# Side-chain replacements in a nanobody against an McjB-domain protein

Target sequence: MVLEPREPVPLRRRPAALLAVGAARLLVLLPPRRIRRALTLARRGAAPATAEEALAARRAVVALSARCAGEGCLQRSMATALLCRMRGVWPDWCTGVRTSPFRAHAWVEVAGLPIGESHSPGYYHRLMVVPGGGPGGRPGTGPGRREPRAAVTAPGAAAVTGPA

Starting nanobody sequence: EVQLVESGGGLVQPGGSLTLSCAASGFTFSEYIMAWYRQAPGKKRELVAGINTFGVTNYADSVKGRFTISRDNAKNSVYLQMNSLRAEDTAVYYCAAITLSFGGSLRLTVYWGQGTLVTVSS

Co-folded model of the target and the binder:
Amino acid sequence: MVLEPREPVPLRRRPAALLAVGAARLLVLLPPRRIRRALTLARRGAAPATAEEALAARRAVVALSARCAGEGCLQRSMATALLCRMRGVWPDWCTGVRTSPFRAHAWVEVAGLPIGESHSPGYYHRLMVVPGGGPGGRPGTGPGRREPRAAVTAPGAAAVTGPA
Amino acid sequence: EVQLVESGGGLVQPGGSLTLSCAASGFTFSEYIMAWYRQAPGKKRELVAGINTFGVTNYADSVKGRFTISRDNAKNSVYLQMNSLRAEDTAVYYCAAITLSFGGSLRLTVYWGQGTLVTVSS
Repeated sequence: MVLEPREPVPLRRRPAALLAVGAARLLVLLPPRRIRRALTLARRGAAPATAEEALAARRAVVALSARCAGEGCLQRSMATALLCRMRGVWPDWCTGVRTSPFRAHAWVEVAGLPIGESHSPGYYHRLMVVPGGGPGGRPGTGPGRREPRAAVTAPGAAAVTGPA
Repeated sequence: EVQLVESGGGLVQPGGSLTLSCAASGFTFSEYIMAWYRQAPGKKRELVAGINTFGVTNYADSVKGRFTISRDNAKNSVYLQMNSLRAEDTAVYYCAAITLSFGGSLRLTVYWGQGTLVTVSS
């Protein structure tokens, strides 16, 4: 696993980014329904993010958190969205899977374009989405409910390949 | 308890048709991606068709135009309509339910059915 490049963050921007990283660290412990509700509440009143705004937020989060630079895609994506919110905007916060091979991921999108990601639009089937503010936001999947676990598990950002 | 029960498998002649069904229980069906996988003797299990929570479908190239996946959230069921069957479609077909779980990190959860045999033979 290779960490994403980490760029310097100006001192005046660090407190907001650290708060977003910290809040996301706590939120990742919640059940999926509570995460979706918390993010939907946080989005209220935000304008849609631009790609530049979402990318800037993502870079700051990666710069200030080694987990967000590495395998912590859930925390990274939530911290990115929360930092955007602190700046008055909201991107589409997305989670999804591939079914062949099995992979899971969390990221942000603007106008259907994954921001700061190596995958193309449509690479993942989206499951839980908290769309950007305003009429341009795309609807997401249904709520995440608590579910019994299967034998197949994957670490953080990367998907587990294939059924038996 | 999560259960996926496949039915509708059997023996069919080449060019024939068959409908597989999968009845689901023990989870909120509408929140899961549903898929059909198959495994022929001596081969790895492969994706046949998937359908997400919004009804968007995807298919393996070998079955495009011949197979149709659908879901009925009111009946907690997913279906695979198989037309123009070929000998190479002979396999055990498995229903799968796929979702994400969180809990500090992002995880993929897959539930499997027991499988139903489809044999395409003269």

The target was an actinomycete protein containing the C-terminal domain of the microcin J25-processing protein McjB. The site centered on its strands around Val97, Ala104 and Leu127, the loop bearing Thr99 and Phe102, and helical residues including Pro32 and Leu74. The 122-residue nanobody met this surface with its three complementarity-determining regions (CDRs), chiefly CDR3, and with part of its framework. Numbering runs sequentially along each chain and follows no antibody scheme.

All structures and effects on binding described here were computed, not measured.

## Step 1: Y32R

Tyr32, in the binder's CDR1, had no lasting contact with the target. Predicted binding after Y32R was worse than that of the starting design, which remained the running best. The arginine found no partner either, although the binder shifted and its Phe54 reached target Arg146. These contacts did not explain the loss.

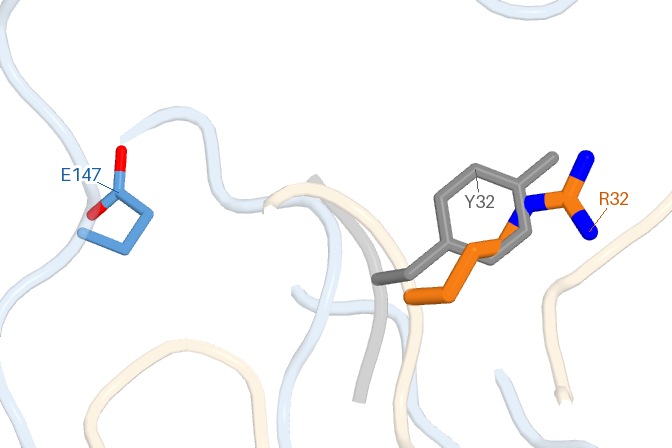
Y32R near target Glu147, with the old side chain in gray, the new one in orange and the target in blue. Only one of the repeated predictions is pictured each time, with dashes for its possible hydrogen bonds; the discussion ignores those that don't recur across predictions.

## Step 2: I33K and L106V

Ile33 in CDR1 rested on target His125 and Leu127, while Leu106 in CDR3 lay against target Cys73, Leu74, Ala104, His105 and Ala106. When I33K and L106V were modeled, the complex was strongly destabilized.

Lys33 met target Thr99 and hydrogen-bonded to His125 but left Leu127, and the shorter Val106 reached only Ala104 and His105. Binder Leu100 also lost some packing. Reduced nonpolar contact probably outweighed a new salt bridge from binder Glu31 to target Arg33, though neither replacement could be blamed alone.

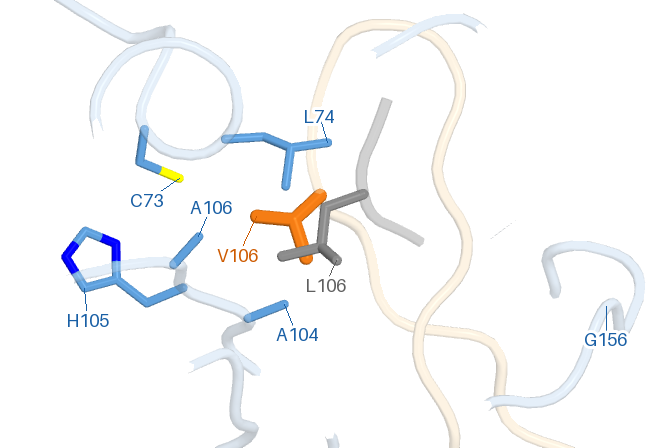
L106V with target Cys73, Leu74, Ala104, His105 and Ala106.

## Step 3: F27S and T28R

F27S and T28R changed two CDR1 residues that made no consistent target contact. The pair left predicted binding about where it was and was not kept. Ser27 remained free, and Arg28 came close to the like charge of target Arg33. Neither supplied a new attraction, and any repulsion appeared to be tolerated.

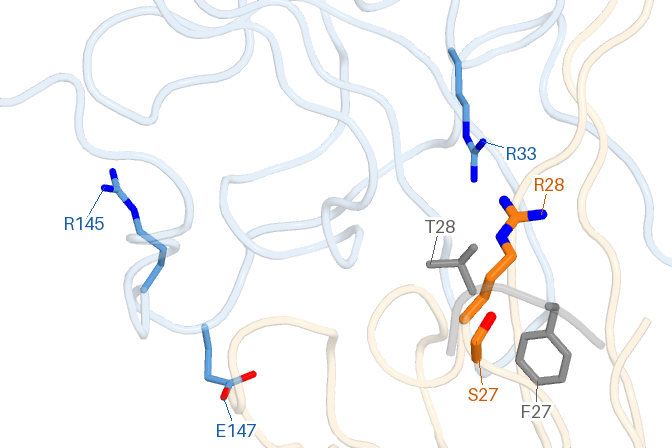
F27S and T28R with target Arg33, Arg145 and Glu147.

## Step 4: L108T and V110Y

In CDR3, Leu108 covered target Val97, Phe102 and Arg103, and Val110 leaned on the same phenylalanine. If L108T and V110Y were made, binding would probably be severely compromised. The variant could not be placed reliably on the target, so its contacts were unknown. A smaller polar residue and a bulky ring may together have spoiled the fit around target Phe102.

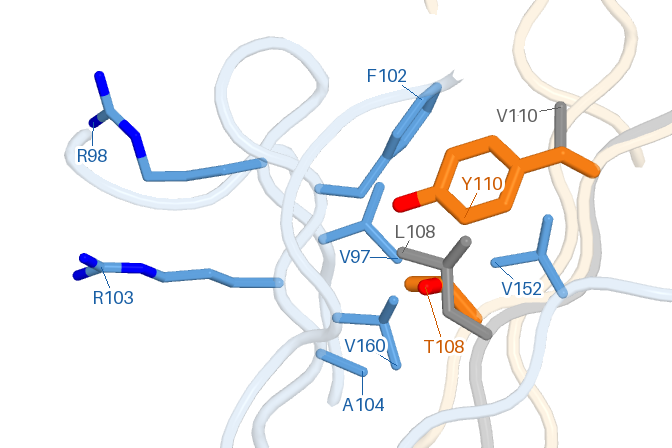
L108T and V110Y laid onto the earlier design's pose, with target Val97, Phe102, Arg103 and Ala104.

## Step 5: T109E

Thr109 lay between those two CDR3 residues but did not itself engage the target. As far as predicted binding went, T109E was neutral, and the running best stood. The glutamate also lacked a partner. Side chains alternate direction in an extended chain, so this one may have pointed away from the patch its neighbors covered.

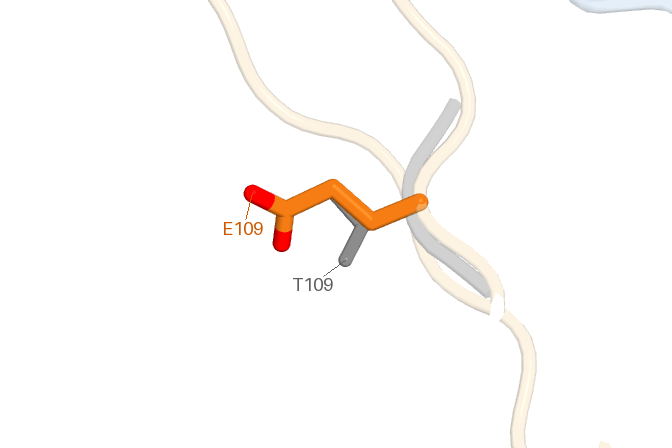
T109E, with the old binder laid onto the new pose.

## Step 6: G103L

Gly103 in CDR3 only grazed target Val28. Computed binding after G103L was weaker than that of the running best. The leucine made no stable contact, and a salt bridge from binder Glu31 to target Arg33 in the shifted pose did not compensate. Glycine permits backbone angles that other residues resist, and the loop may have needed that freedom.

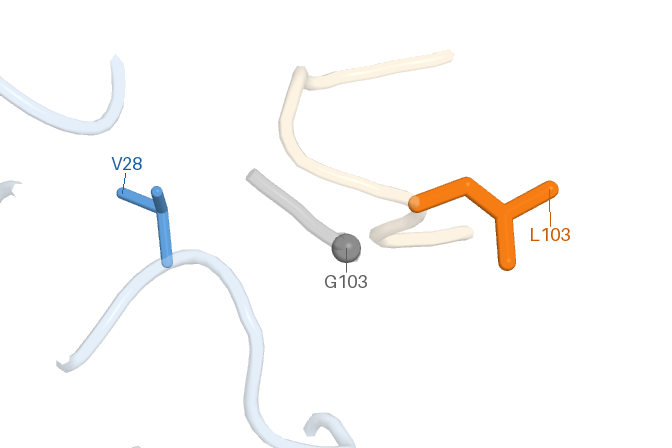
G103L beside target Val28.

## Step 7: G104L

The next binder residue, Gly104, shared a backbone-to-backbone hydrogen bond with target Val28. When G104L was modeled, the stability of the complex was essentially unaffected, and glycine was retained. The backbone of Leu104 bonded to target Arg67 instead, so one polar contact had plausibly been traded for another of similar value.

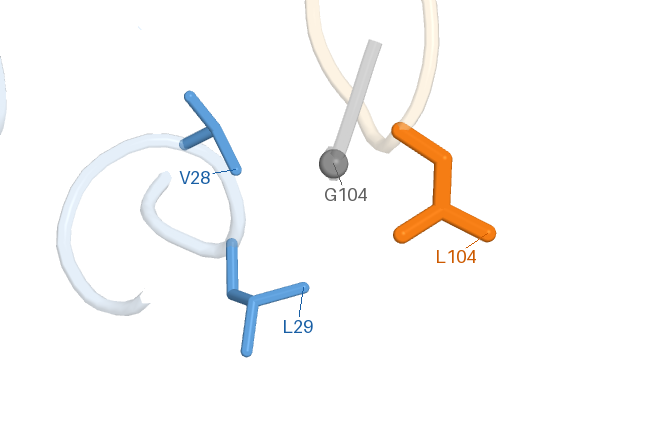
G104L with target Val28 and Leu29.

## Step 8: F102Y

The binder's own Phe102, in CDR3, sat among target Pro32, Ile35, Leu74 and Met128. F102Y improved predicted binding and gave a new running best.

Tyr102 kept those neighbors and added both packing and a hydrogen bond with target Thr95, while binder Leu106 slipped away from target Cys73. The pocket apparently suited a ring that could fill its nonpolar interior and also offer a hydroxyl to a polar edge.

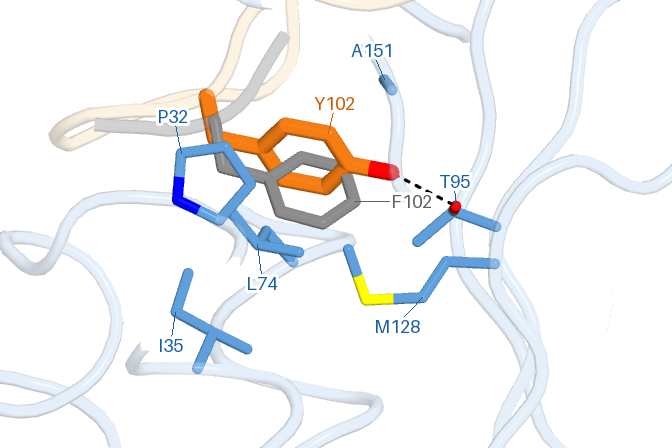
F102Y with target Pro32, Ile35, Leu74, Thr95 and Met128, the old binder laid onto the new pose.

## Step 9: V56T

Val56 in CDR2 had no regular partner on the target. If V56T were added to the Tyr102 design, binding would probably be little changed, and it was not carried forward. Threonine, similar in shape but more polar, also made no steady contact, which likely explained the indifference.

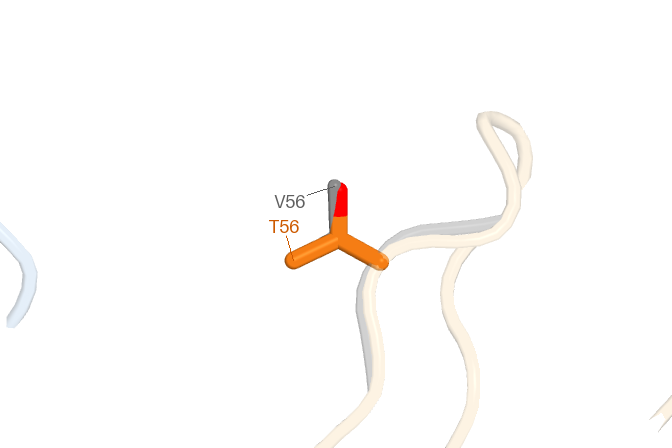
V56T, with the old binder laid onto the new pose.

## Step 10: I98F

In the running best, Ile98 of CDR3 touched target Val97, Thr99 and Phe102. For predicted binding, I98F was highly detrimental. The ring retained Thr99 and Phe102 but lost Val97, which binder Ile33 picked up as the pose moved. A broad, flat side chain probably fitted this space less well than a compact branched one, although both were hydrophobic.

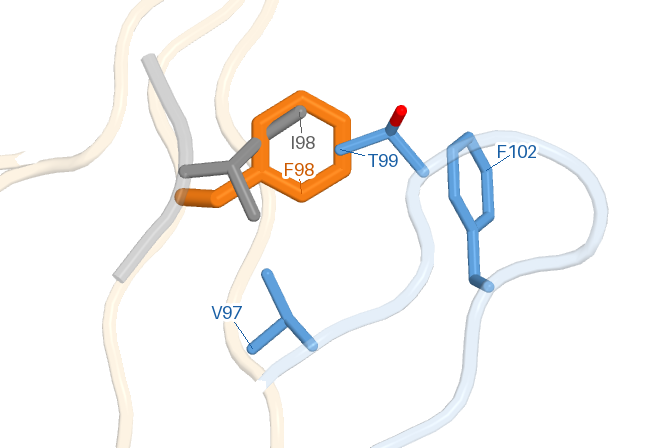
I98F with target Val97, Thr99 and Phe102.

## Step 11: S30D and S101E

Ser30 in CDR1 brushed target Arg149, and Ser101 in CDR3 had no persistent contact. Predicted binding after S30D and S101E was on par with that of the running best, so both serines stayed. Neither carboxylate found a partner, which suggested that negative charge did little without one, even on this arginine-rich target.

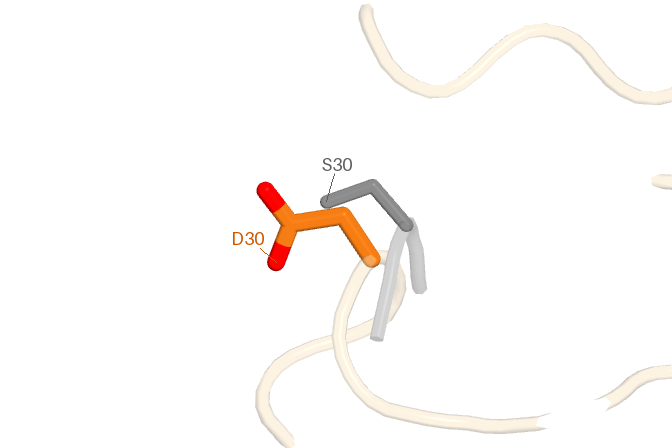
A close view of S30D.

## Step 12: V110Y

Binder Val110, which sat against target Phe102, was now replaced on its own. When V110Y was modeled, the complex was greatly destabilized. The tyrosine hardly reached that ring, and binder Ile98 lost target Val97 and Thr99, although binder Ile33 gained Val97. The extra bulk seemed to disrupt neighboring packing. This replacement could have sufficed for the loss in step 4, leaving the effect of L108T unresolved.

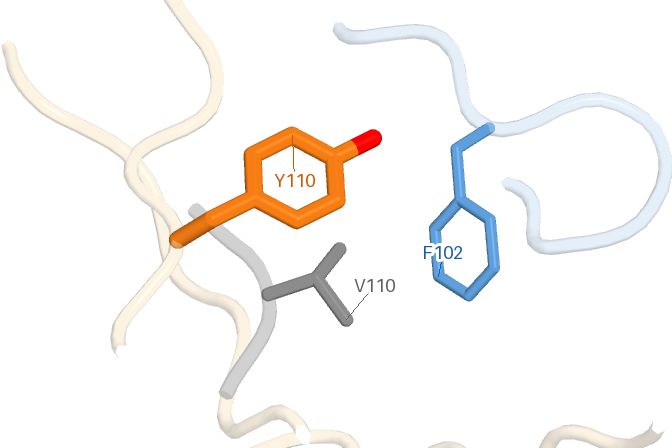
V110Y beside target Phe102.

## Step 13: F29D

Phe29 in CDR1 made no sustained contact with the target. F29D strengthened predicted binding and joined F102Y in the running best.

Asp29 formed a salt bridge with target Arg33. In the adjusted pose, binder Glu31 paired with target Arg36 and lay against Leu127, binder Ile33 gained target Val97, and binder Ile98 lost target Thr99. Unlike the acids of step 11, these carboxylates met arginines on the target helix, which probably accounted for the gain.

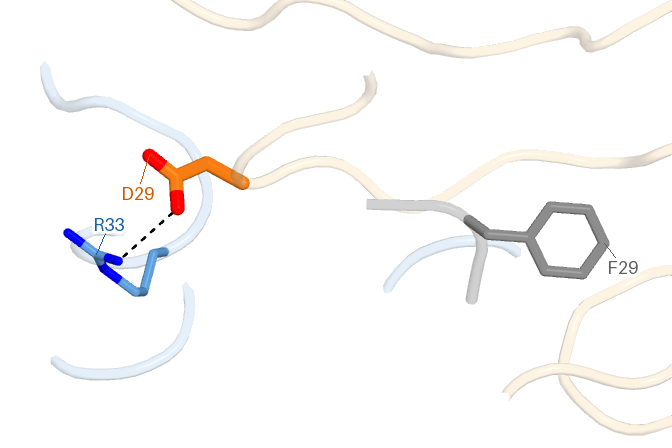
F29D with target Arg33, the old binder laid onto the new pose.

## Step 14: T28F and N58H

Thr28 in CDR1 had no settled contact, whereas Asn58 in CDR2 hydrogen-bonded to target Thr99 and His125. If T28F and N58H were made, binding would probably be improved, and both entered the running best.

Phe28 lay on target Val152, and His58 preserved the hydrogen bonds while adding packing against His125. Binder Ser30 and Ile33 reached target Pro32 and Thr99, respectively, and binder Asn52 bonded to the backbone of target Arg126, while binder Leu100 left target Gly96. The rings plausibly buried more surface without sacrificing polar contacts, but their contributions could not be separated.

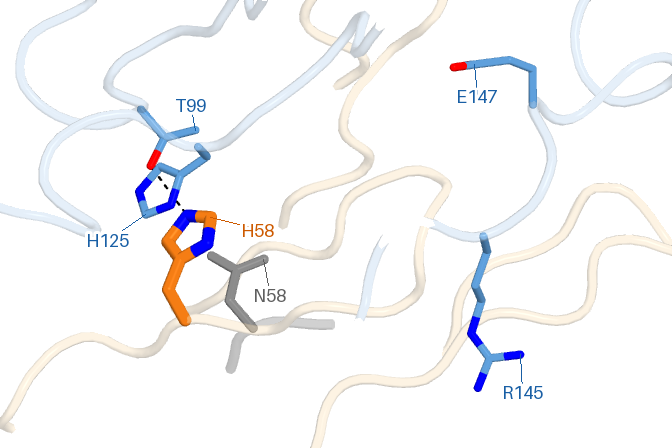
N58H with target Thr99, His125, Arg145 and Glu147.

## Step 15: F27Y and V110F

Binder Phe27 by now rested on target Arg33, and binder Val110 still met target Phe102. As far as computed binding went, F27Y with V110F was very detrimental.

Tyr27 kept only a glancing contact with Arg33. Phe110 still packed against Phe102, but binder Tyr37 lost its hydrogen bond to the target Thr99 backbone, and binder Ser30 and Leu47 parted from target Pro32 and Ser100. As in step 12, a ring at position 110 may have disturbed the surrounding fit, though F27Y could have contributed.

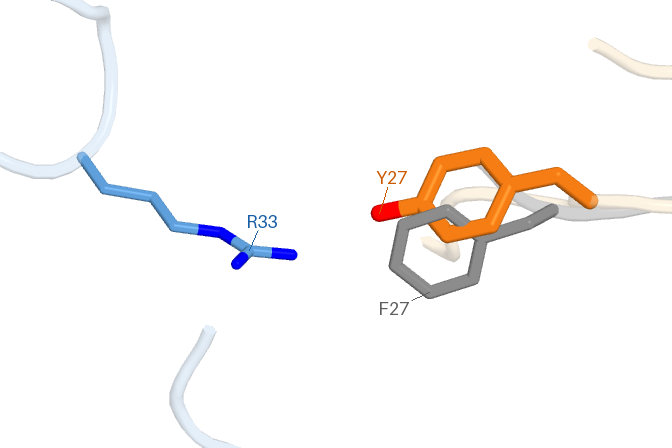
F27Y with target Arg33, the old binder laid onto the new pose.

## Step 16: L100G and G103M

In CDR3, Leu100 spanned target Val97, Ala104 and Leu127, while Gly103 skimmed target Val28, Leu29 and Leu30. Predicted binding after L100G and G103M was worse than that of the running best. Gly100 scarcely touched Leu127, and Met103 only brushed Val28. Loss of the leucine's packing was a likely cause, but step 6 suggested that replacing Gly103 could carry its own cost.

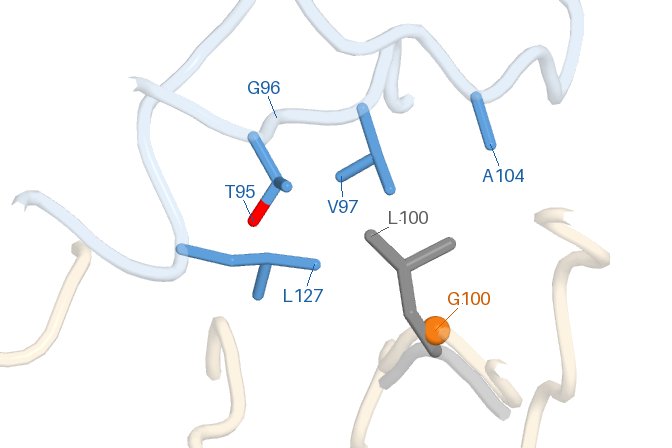
L100G with target Thr95, Gly96, Val97, Ala104 and Leu127.

## The design with T28F, F29D, N58H and F102Y

The best design overall emerged from step 14. Its predicted binding was far better than that of the starting nanobody, and its interface was modeled with confidence.

Final sequence: EVQLVESGGGLVQPGGSLTLSCAASGFFDSEYIMAWYRQAPGKKRELVAGINTFGVTHYADSVKGRFTISRDNAKNSVYLQMNSLRAEDTAVYYCAAITLSYGGSLRLTVYWGQGTLVTVSS

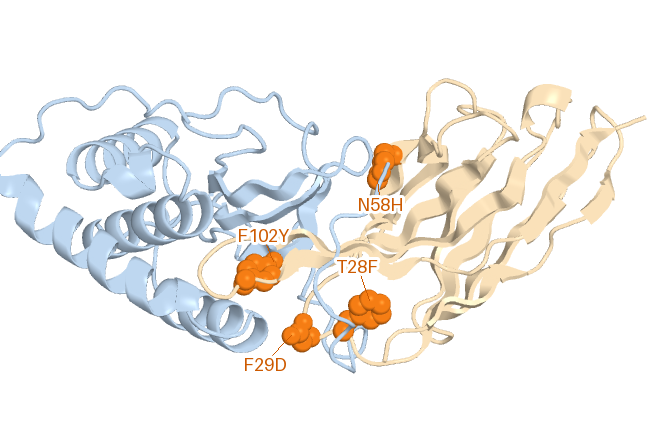
The whole final complex, with the target in pale blue, the binder in pale orange and the side chains of T28F, F29D, N58H and F102Y as orange spheres.

## What the target wants from a binder

The predictions favored a closely fitted hydrophobic core. Aliphatic side chains at binder positions 98, 100, 106, 108 and 110 covered the target around Val97, Phe102 and Ala104, supported by binder Ile33 and the framework residues Tyr37, Leu47 and Trp112. Tyrosine was preferred to phenylalanine at binder position 102, where it could bond to target Thr95.

Around that core, the predictions favored acidic CDR1 residues near target Arg33 and Arg36. The salt bridge from binder Glu31 to Arg36 persisted in the final model, whereas that of Asp29 was no longer evident, so the aspartate may also have acted through loop shape. Binder Phe28 and His58 were favored as a pair, one providing nonpolar contact and the other both packing and hydrogen bonds.

The predictions argued against aromatic rings at binder positions 98 and 110 and a large residue in place of Gly103. Variants that shortened Leu100, Leu106 or Leu108, or put a charge at position 33, also fared worse, although each carried a second replacement. Polar or charged groups that found no partner brought no predicted benefit.